Biochemist: The target is a 4'-phosphopantetheinyl transferase domain-containing protein from Bifidobacterium, and its site mixes greasy side chains with charges of both signs. How does an 80-residue minibinder cover the grease without stranding the charges?

The target sequence: MRIGCDLMNMSRLDGITLDDSDPFIRRTFTIDEIAAADRADDVRRYYAKVFSIKESVYKTLRIDDTRRVVLEAQLGRSLSFRDIRVELVRDWPTASLADDLAAALGGVRSCEVSVSYDGDLVMSTAVVDFLG

The starting binder: MRRRRLNPEDIEALKDFVRRNSSSGSSAFLILRGFIDDAAESGDENAADDVYEYIADYYRRFEGDPVRARRALDLYERLR

Backbone model:
């Protein structure tokens, strides 16, 4: 079981076009996440929350340079932040890993995430329990 | 000159720069490498300028590190 957290100021997004025309948005978020952003009450807050959750989950994976090379060879592809998938539903956020990545990490028993904000600050936490 | 497709040598120099300038275990290498790869595949005439500015902006905005941002721009000027 591993814990990750992230603290982020939403103002970091102020120079970014918050839609699929922007390279950061396209590179970091899935098509489904971008579509959900278009329906959000506050698009900037949506992207900040989702990005912070992705950072928290990523920190639980403990992927340093050596492990990344081995893992990518195993997968036959590069890792991407789109491999961490987030839904913001009415009650709370959920997150998951791409199936091949989860398998390569030895399997994931559970991935629990939480996010909160106050003004422009977003904080997220992730607890990931691995099978292997 | 400034409006050219990234050649393989530029791609490797950028990846090496980002690797050396990212903490082990940070997300920065993943994000910036992905951007370099996407730009290299795009066929966009402005790819080189866009890539160097994006990397500099990333270090400045997301890492809060104007020194690494300046180093990225210095690399671009040396390779021009």
């Amino acid at each position: 079981m591993r814990i990750g957290c992230d603290l982020m100021n939403m103002s970091r997004l102020d120079g970014i076009t918050l839609d699929d025309s922007d390279p950061f948005i396209r590179r970091t978020f899935t098509i489904d996440e971008i579509a959900a952003a278009d329906r959000a009450d506050d698009v900037r807050r949506y992207y900040a929350k989702v990005f912070s959750i992705k950072e928290s989950v990523y920190k639980t994976l403990r992927i340093d340079d050596t492990r990344r090379v081995v893992l990518e060879a195993q997968l036959g592809r590069s890792l991407s932040f789109r491999d961490i998938r987030v839904e913001l539903v009415r009650d709370w956020p959920t997150a998951s890993l791409a199936d091949d990545l989860a398998a390569a990490l030895g399997g994931v028993r559970s991935c629990e995430v939480s996010v909160s904000y106050d003004g422009d600050l977003v904080m997220s936490t992730a607890v990931v329990d691995f099978l292997g | 000159m400034r409006r050219r497709r990234l050649n393989p040598e530029d791609i490797e120099a950028l990846k090496d720069f980002v690797r050396r300038n990212s903490s082990s275990g940070s997300s920065a290498f993943l994000i910036l490498r992905g951007f370099i790869d996407d730009a290299a595949e795009s066929g966009d005439e402005n790819a080189a300028d866009d890539v160097y500015e994006y990397i500099a902006d990333y270090y400045r905005r997301f890492e809060g590190d104007p020194v690494r941002a300046r180093r990225a721009l210095d690399l671009y000027e040396r390779l021009r």

Structural biologist: It starts mainly with its second helix. Binder L30, I31 and F35 meet a nonpolar surface formed by target P23, F51, Y58, L79 and F81, while binder R33 and D38 pair with target E72 and R27. The third helix contributes Y54 and F62. Every structure here, and every gain, loss or tie, is computed rather than measured. Each trial makes swaps in the parent, meaning the best binder so far.

Biochemist: Following G25M/F62Y, how does the binder compare with the parent?

Structural biologist: It is predicted to bind far worse, and no reliable complex emerges. Binder F62 had nestled among target R12, L13, I16, F24 and F51, while loop residue G25 only skimmed the target. A hydroxyl may be unwelcome in that largely oily pocket, or methionine may disturb the loop; the pair can't be separated. The starting design remains the parent.

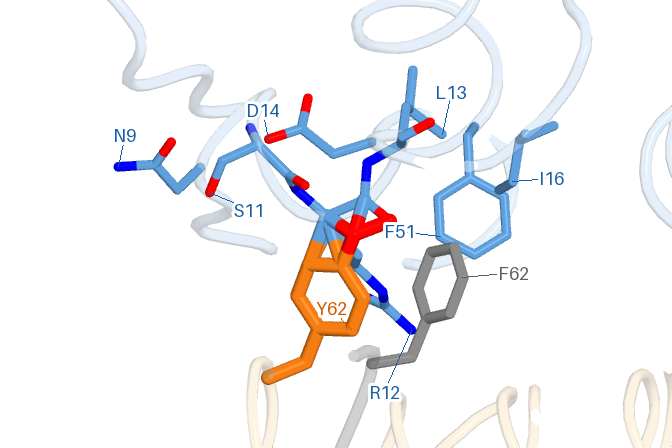
Binder F62Y near target R12, L13, I16 and F51, with the old side chain gray, the new one orange and target residues blue. Here and below, any dashes link polar atoms that lie close in one sampled model; a bond that most other predictions lack is treated as absent in the text.

Biochemist: Does L30Y strengthen the hold?

Structural biologist: No, predicted binding stays roughly level. The leucine in helix 2 lay against target Y58 and L79. Tyrosine keeps both, hydrogen-bonds to that Y58 and reaches target R68 and F81, but binder Y54 loses target F24. The extra contacts bring no net benefit, so leucine stays.

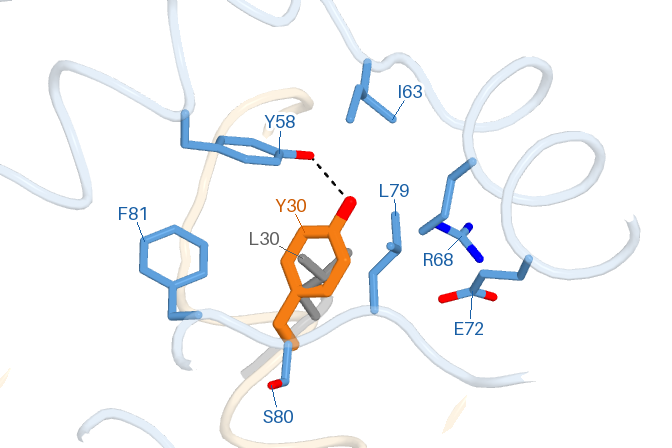
Binder L30Y among target Y58, R68, L79 and F81.

Biochemist: Characterise the outcome of G34S.

Structural biologist: Improved binding, by prediction. Glycine hardly reached target R27, whereas serine rests against it. Salt bridges also form from binder D38 to target R26 and from binder E41 to target R27, and binder R61 bonds to the target R12 backbone, though binder Y54 loses target F24. Serine may fill a small gap and steady helix 2, being less flexible than glycine. This becomes the parent.

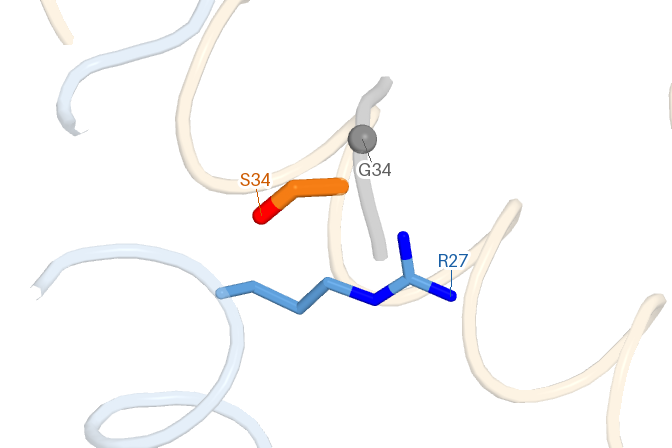
Binder G34S beside target R27.

Biochemist: How does S24Q/D44S compare?

Structural biologist: It is expected to bind better. The loop serine only brushed target D64 and D65; the longer glutamine hydrogen-bonds to both the side chain and backbone of D65. Binder position 44, in another loop, has no lasting contact either way. Glutamine is the likelier contributor, but neither swap appears alone. Both carry forward.

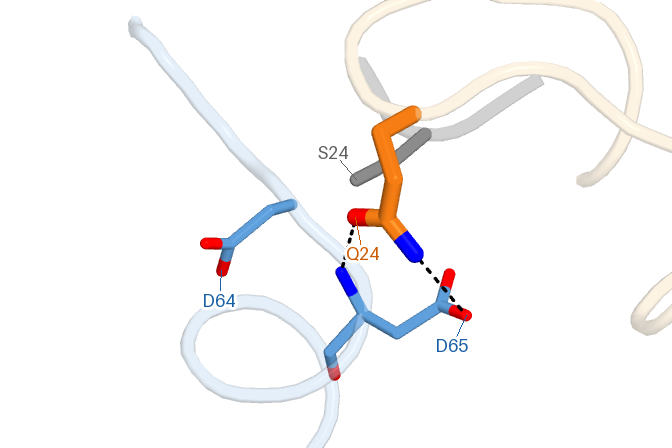
Binder S24Q beside target D64 and D65.

Biochemist: Does E41Q tighten binding?

Structural biologist: No, modelled binding weakens. The glutamate in helix 2 formed a salt bridge with target R27, and glutamine, similar in size but neutral, drifts out of contact. Other hydrogen bonds rearrange too, but the missing charge is the simplest explanation. Glutamate stays.

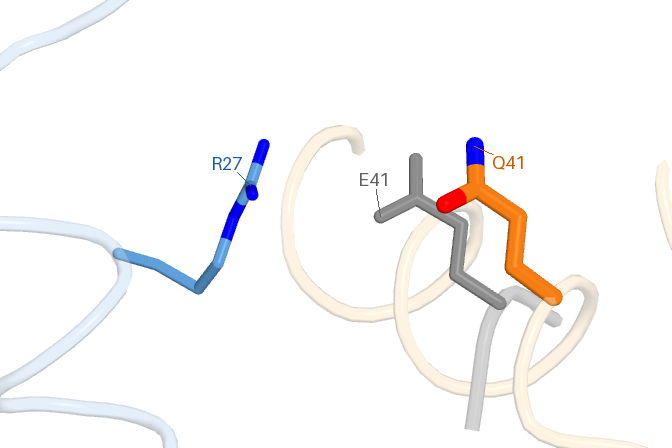
Binder E41Q near target R27.

Biochemist: What comes of F29Y/R33L?

Structural biologist: Greatly impaired binding is predicted. In helix 2, tyrosine keeps phenylalanine's contact with target R68 and adds hydrogen bonds to it and target D65. Leucine relieves the like-charge approach of binder R33 to target R68, but surrenders the salt bridge to target E72 and a hydrogen bond to the target L79 backbone. I suspect those losses dominate, though the swaps aren't isolated. Neither is kept.

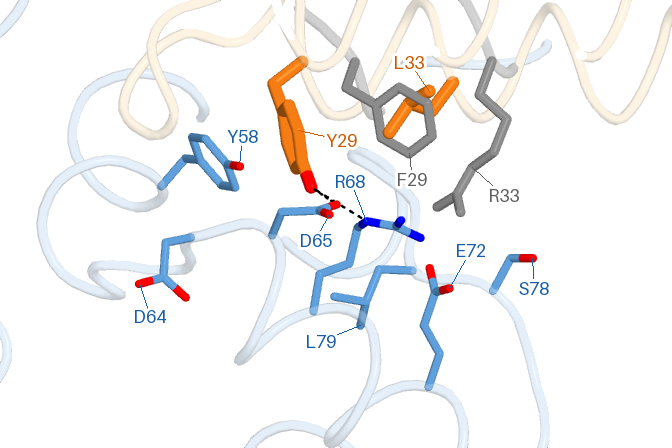
Binder F29Y/R33L near target D65, R68, E72 and L79.

Biochemist: After F35D, where does the binder stand?

Structural biologist: It binds worse than the parent, in the model. The phenylalanine in helix 2 covered target P23 and F24, and aspartate scarcely reaches them or target R27. A short, charged side chain presumably leaves that nonpolar patch exposed, so phenylalanine remains.

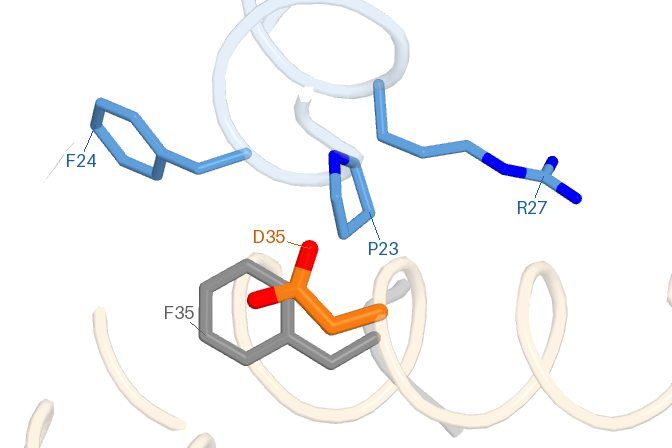
Binder F35D near target P23, F24 and R27.

Biochemist: Does R19K/D37F strengthen the hold?

Structural biologist: No, computed binding is much weaker. Both positions are marginal: 19, in helix 1, grazes target D65 before and after, and 37, in helix 2, shifts from brushing target R27 to brushing S78. Binder Q24 loses its grip on target D65, suggesting an indirect effect, but the contacts don't reveal which swap causes it. Both are dropped.

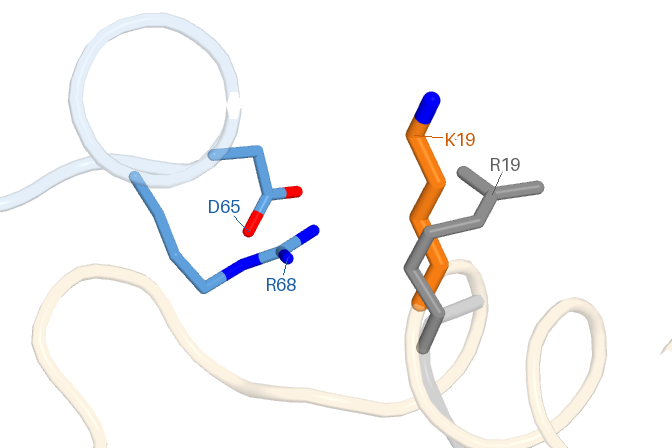
Binder R19K near target D65 and R68.

Biochemist: And the outcome of Y58I, on the binder's own tyrosine?

Structural biologist: Severely impaired binding, as predicted. This helix 3 residue only grazed target F51, and isoleucine only grazes target F24. Yet binder L30 loses target S80, and binder I31 loses target F81. The ring may help hold the binder's helices in position. It stays.

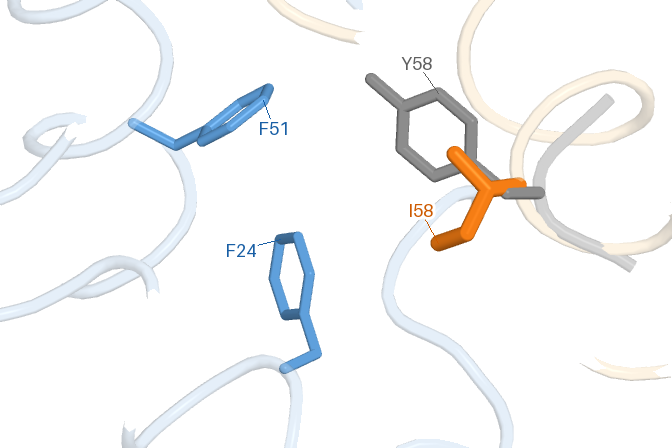
Binder Y58I near target F24 and F51.

Biochemist: How does D38I measure against the parent?

Structural biologist: It is expected to bind far worse. The aspartate in helix 2 bridged target R26 and R27 and touched P23. Isoleucine merely leans on R27. A hydrocarbon can't offset either arginine's charge, which probably explains the drop. The parent stands.

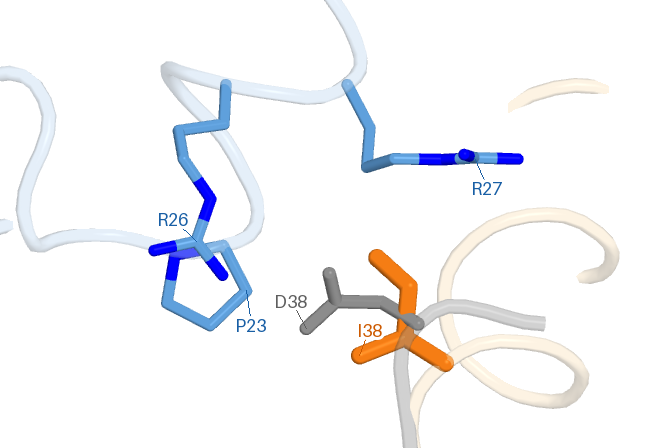
Binder D38I near target P23, R26 and R27.

Biochemist: Does S34F/D38E make the hold stronger?

Structural biologist: No, predicted binding falls steeply, and the model finds no trustworthy placement. Both original residues sat against target R27, with the aspartate also pairing with R26. Phenylalanine may crowd that spot, or glutamate may put the charge too far out; I can't say which. Both are discarded.

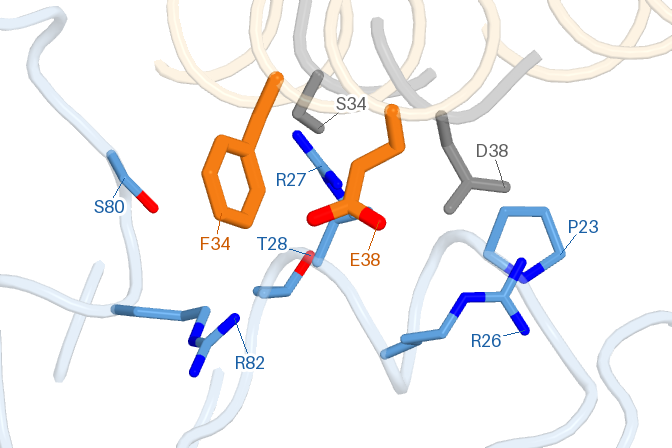
Binder S34F/D38E, laid onto the earlier design's pose, near target P23, R26, R27 and S80.

Biochemist: Characterise L30V.

Structural biologist: Improved binding is the prediction. Leucine touched target Y58, L79 and S80; the smaller valine keeps L79 and S80. The contacts don't explain the gain. Perhaps a compact side chain seats more easily, while tyrosine's extra contacts only paid for its bulk. Valine joins the parent.

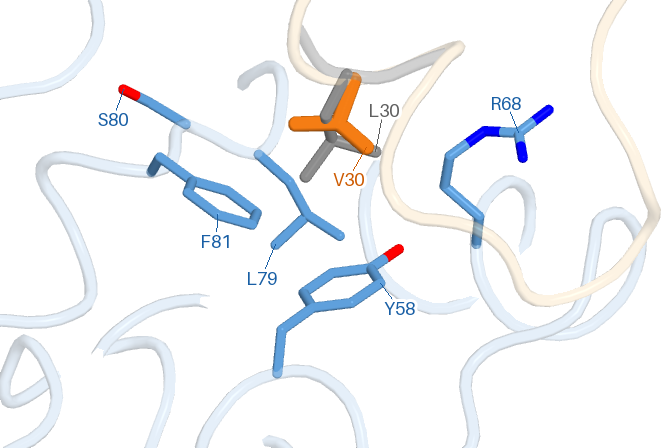
Binder L30V near target Y58, L79, S80 and F81.

Biochemist: Following V30F/Y58K, how does it compare?

Structural biologist: It binds far worse by prediction, with no dependable arrangement on the target. Binder V30 had met target L79 and S80, and binder Y58 now rested on target F24. Tyrosine was tolerated at 30, whereas removing the ring at 58 was costly, so I suspect the lysine, without proof. The parent is unchanged.

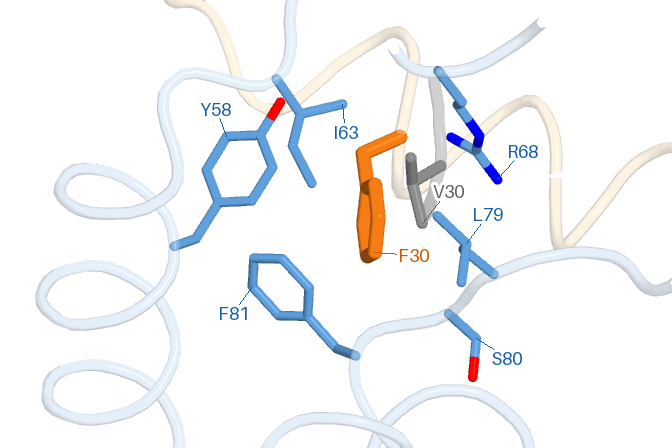
Binder V30F near target Y58, L79, S80 and F81.

Biochemist: Does E41D strengthen binding?

Structural biologist: No, computed binding gets weaker, although aspartate retains the salt bridge to target R27. The contacts alone don't account for that. Aspartate is shorter and less suited to a helix, so taken with the glutamine result, this position seems to need both charge and reach. Glutamate stays.

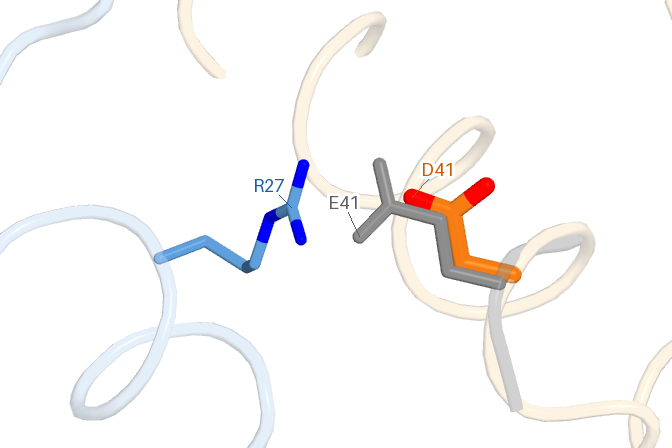
Binder E41D beside target R27.

Biochemist: What results from A28N/R61S?

Structural biologist: Improved binding, in the model. Position 28, in helix 2, makes no persistent contact as either residue. In helix 3, serine gives up arginine's hydrogen bond to the target G15 backbone, while binder E63 gains a salt bridge with target R12. That bridge may help, but neither swap can take sole credit. Both enter the parent.

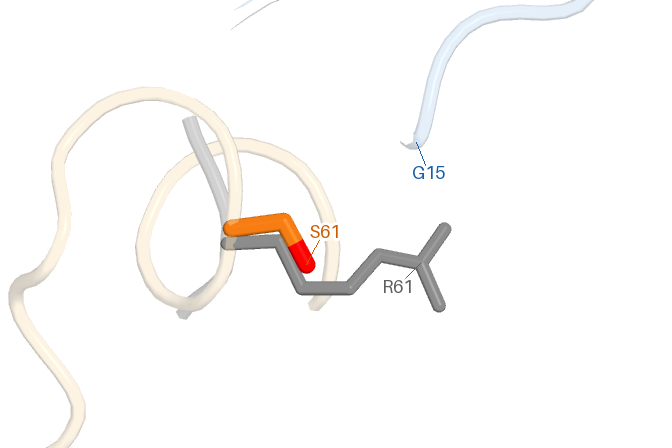
Binder R61S near target G15.

Biochemist: With F35Y, how does the binder compare?

Structural biologist: It is predicted to bind far worse. Tyrosine keeps target P23 but loses F24, and binder Y54 slips off target D22. Even a hydroxyl seems too much here, consistent with aspartate's result: the patch apparently prefers an entirely nonpolar partner. Phenylalanine stays.

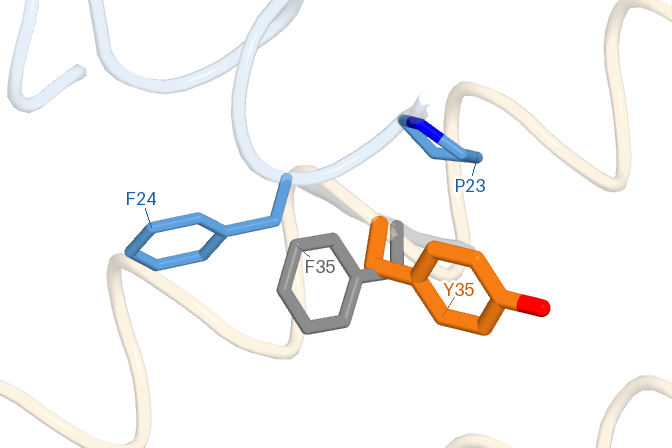
Binder F35Y beside target P23 and F24.

Biochemist: Does N46T strengthen the hold?

Structural biologist: No, expected binding is about where it was. Neither residue at this loop position engages the target, so exchanging small polar side chains plausibly matters little. The parent keeps asparagine.

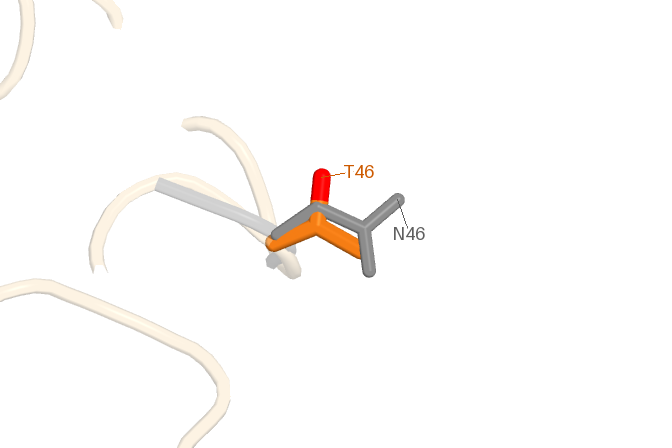
Binder N46T, with no target residue close enough to draw.

Biochemist: Characterise R5P/S61R.

Structural biologist: Essentially unchanged binding is predicted. Loop position 5 stays clear of the target, and the restored arginine touches target G15, which serine didn't. That hints that serine wasn't essential to the earlier gain, though proline could mask an effect. Neither swap is adopted.

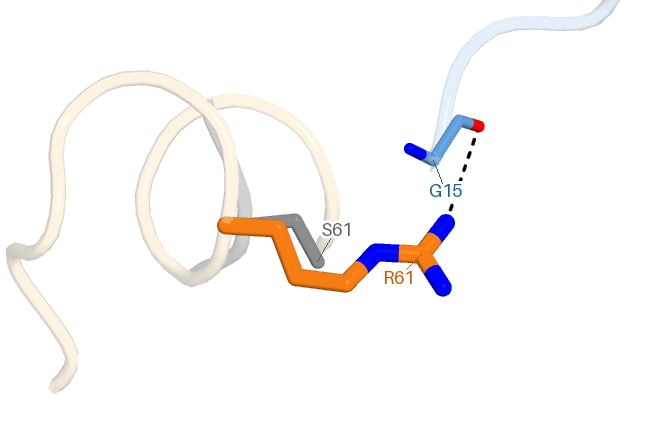
Binder S61R beside target G15.

Biochemist: Which design comes out best overall?

Structural biologist: The one carrying S24Q/A28N/L30V/G34S/D44S/R61S. It is predicted to bind far better than the start, and its interface is modelled with confidence.

Its sequence: MRRRRLNPEDIEALKDFVRRNSSQGSSNFVILRSFIDDAAESGSENAADDVYEYIADYYRSFEGDPVRARRALDLYERLR

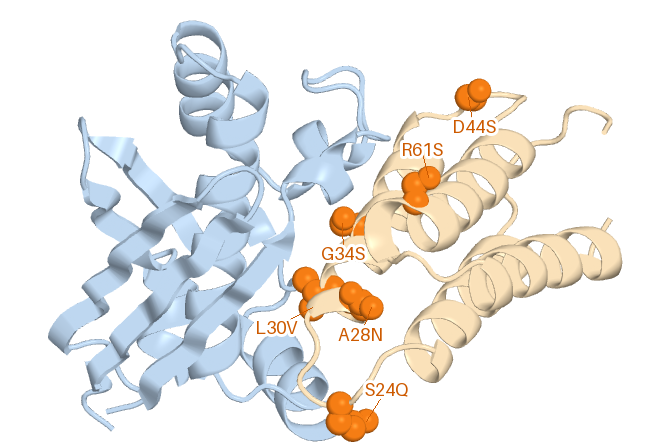
The whole final complex, with the target pale blue, the binder pale orange and side chains that differ from the start as orange spheres.

Biochemist: So what does this target want from a binder?

Structural biologist: The predictions favor a nonpolar centre with well-placed charges around it. The centre uses binder F35 on target P23 and F24, binder I31 and F62 on target F24 and F51, and a compact valine at 30 on target Y58, L79 and S80. Binder Y54 and Y58 add aromatic support near target F24, although Y54, like I31, is never varied.

Target R26 and R27 call for acids, aspartate at binder 38 and glutamate at 41, with a small serine at 34. Elsewhere, the favored design pairs binder R33 with target E72, Q24 with target D65, S27 with target E55 and E63 with target R12, though none of these is tested alone.

The predictions argue against polar groups at binder 35, removing the charge at 38 or 41, shortening 41, and losing the ring at 58. Hydroxylating 62, enlarging 34 and replacing R33 are also suspect, but only from paired swaps. Added bulk at 30 brings more contacts without any predicted gain.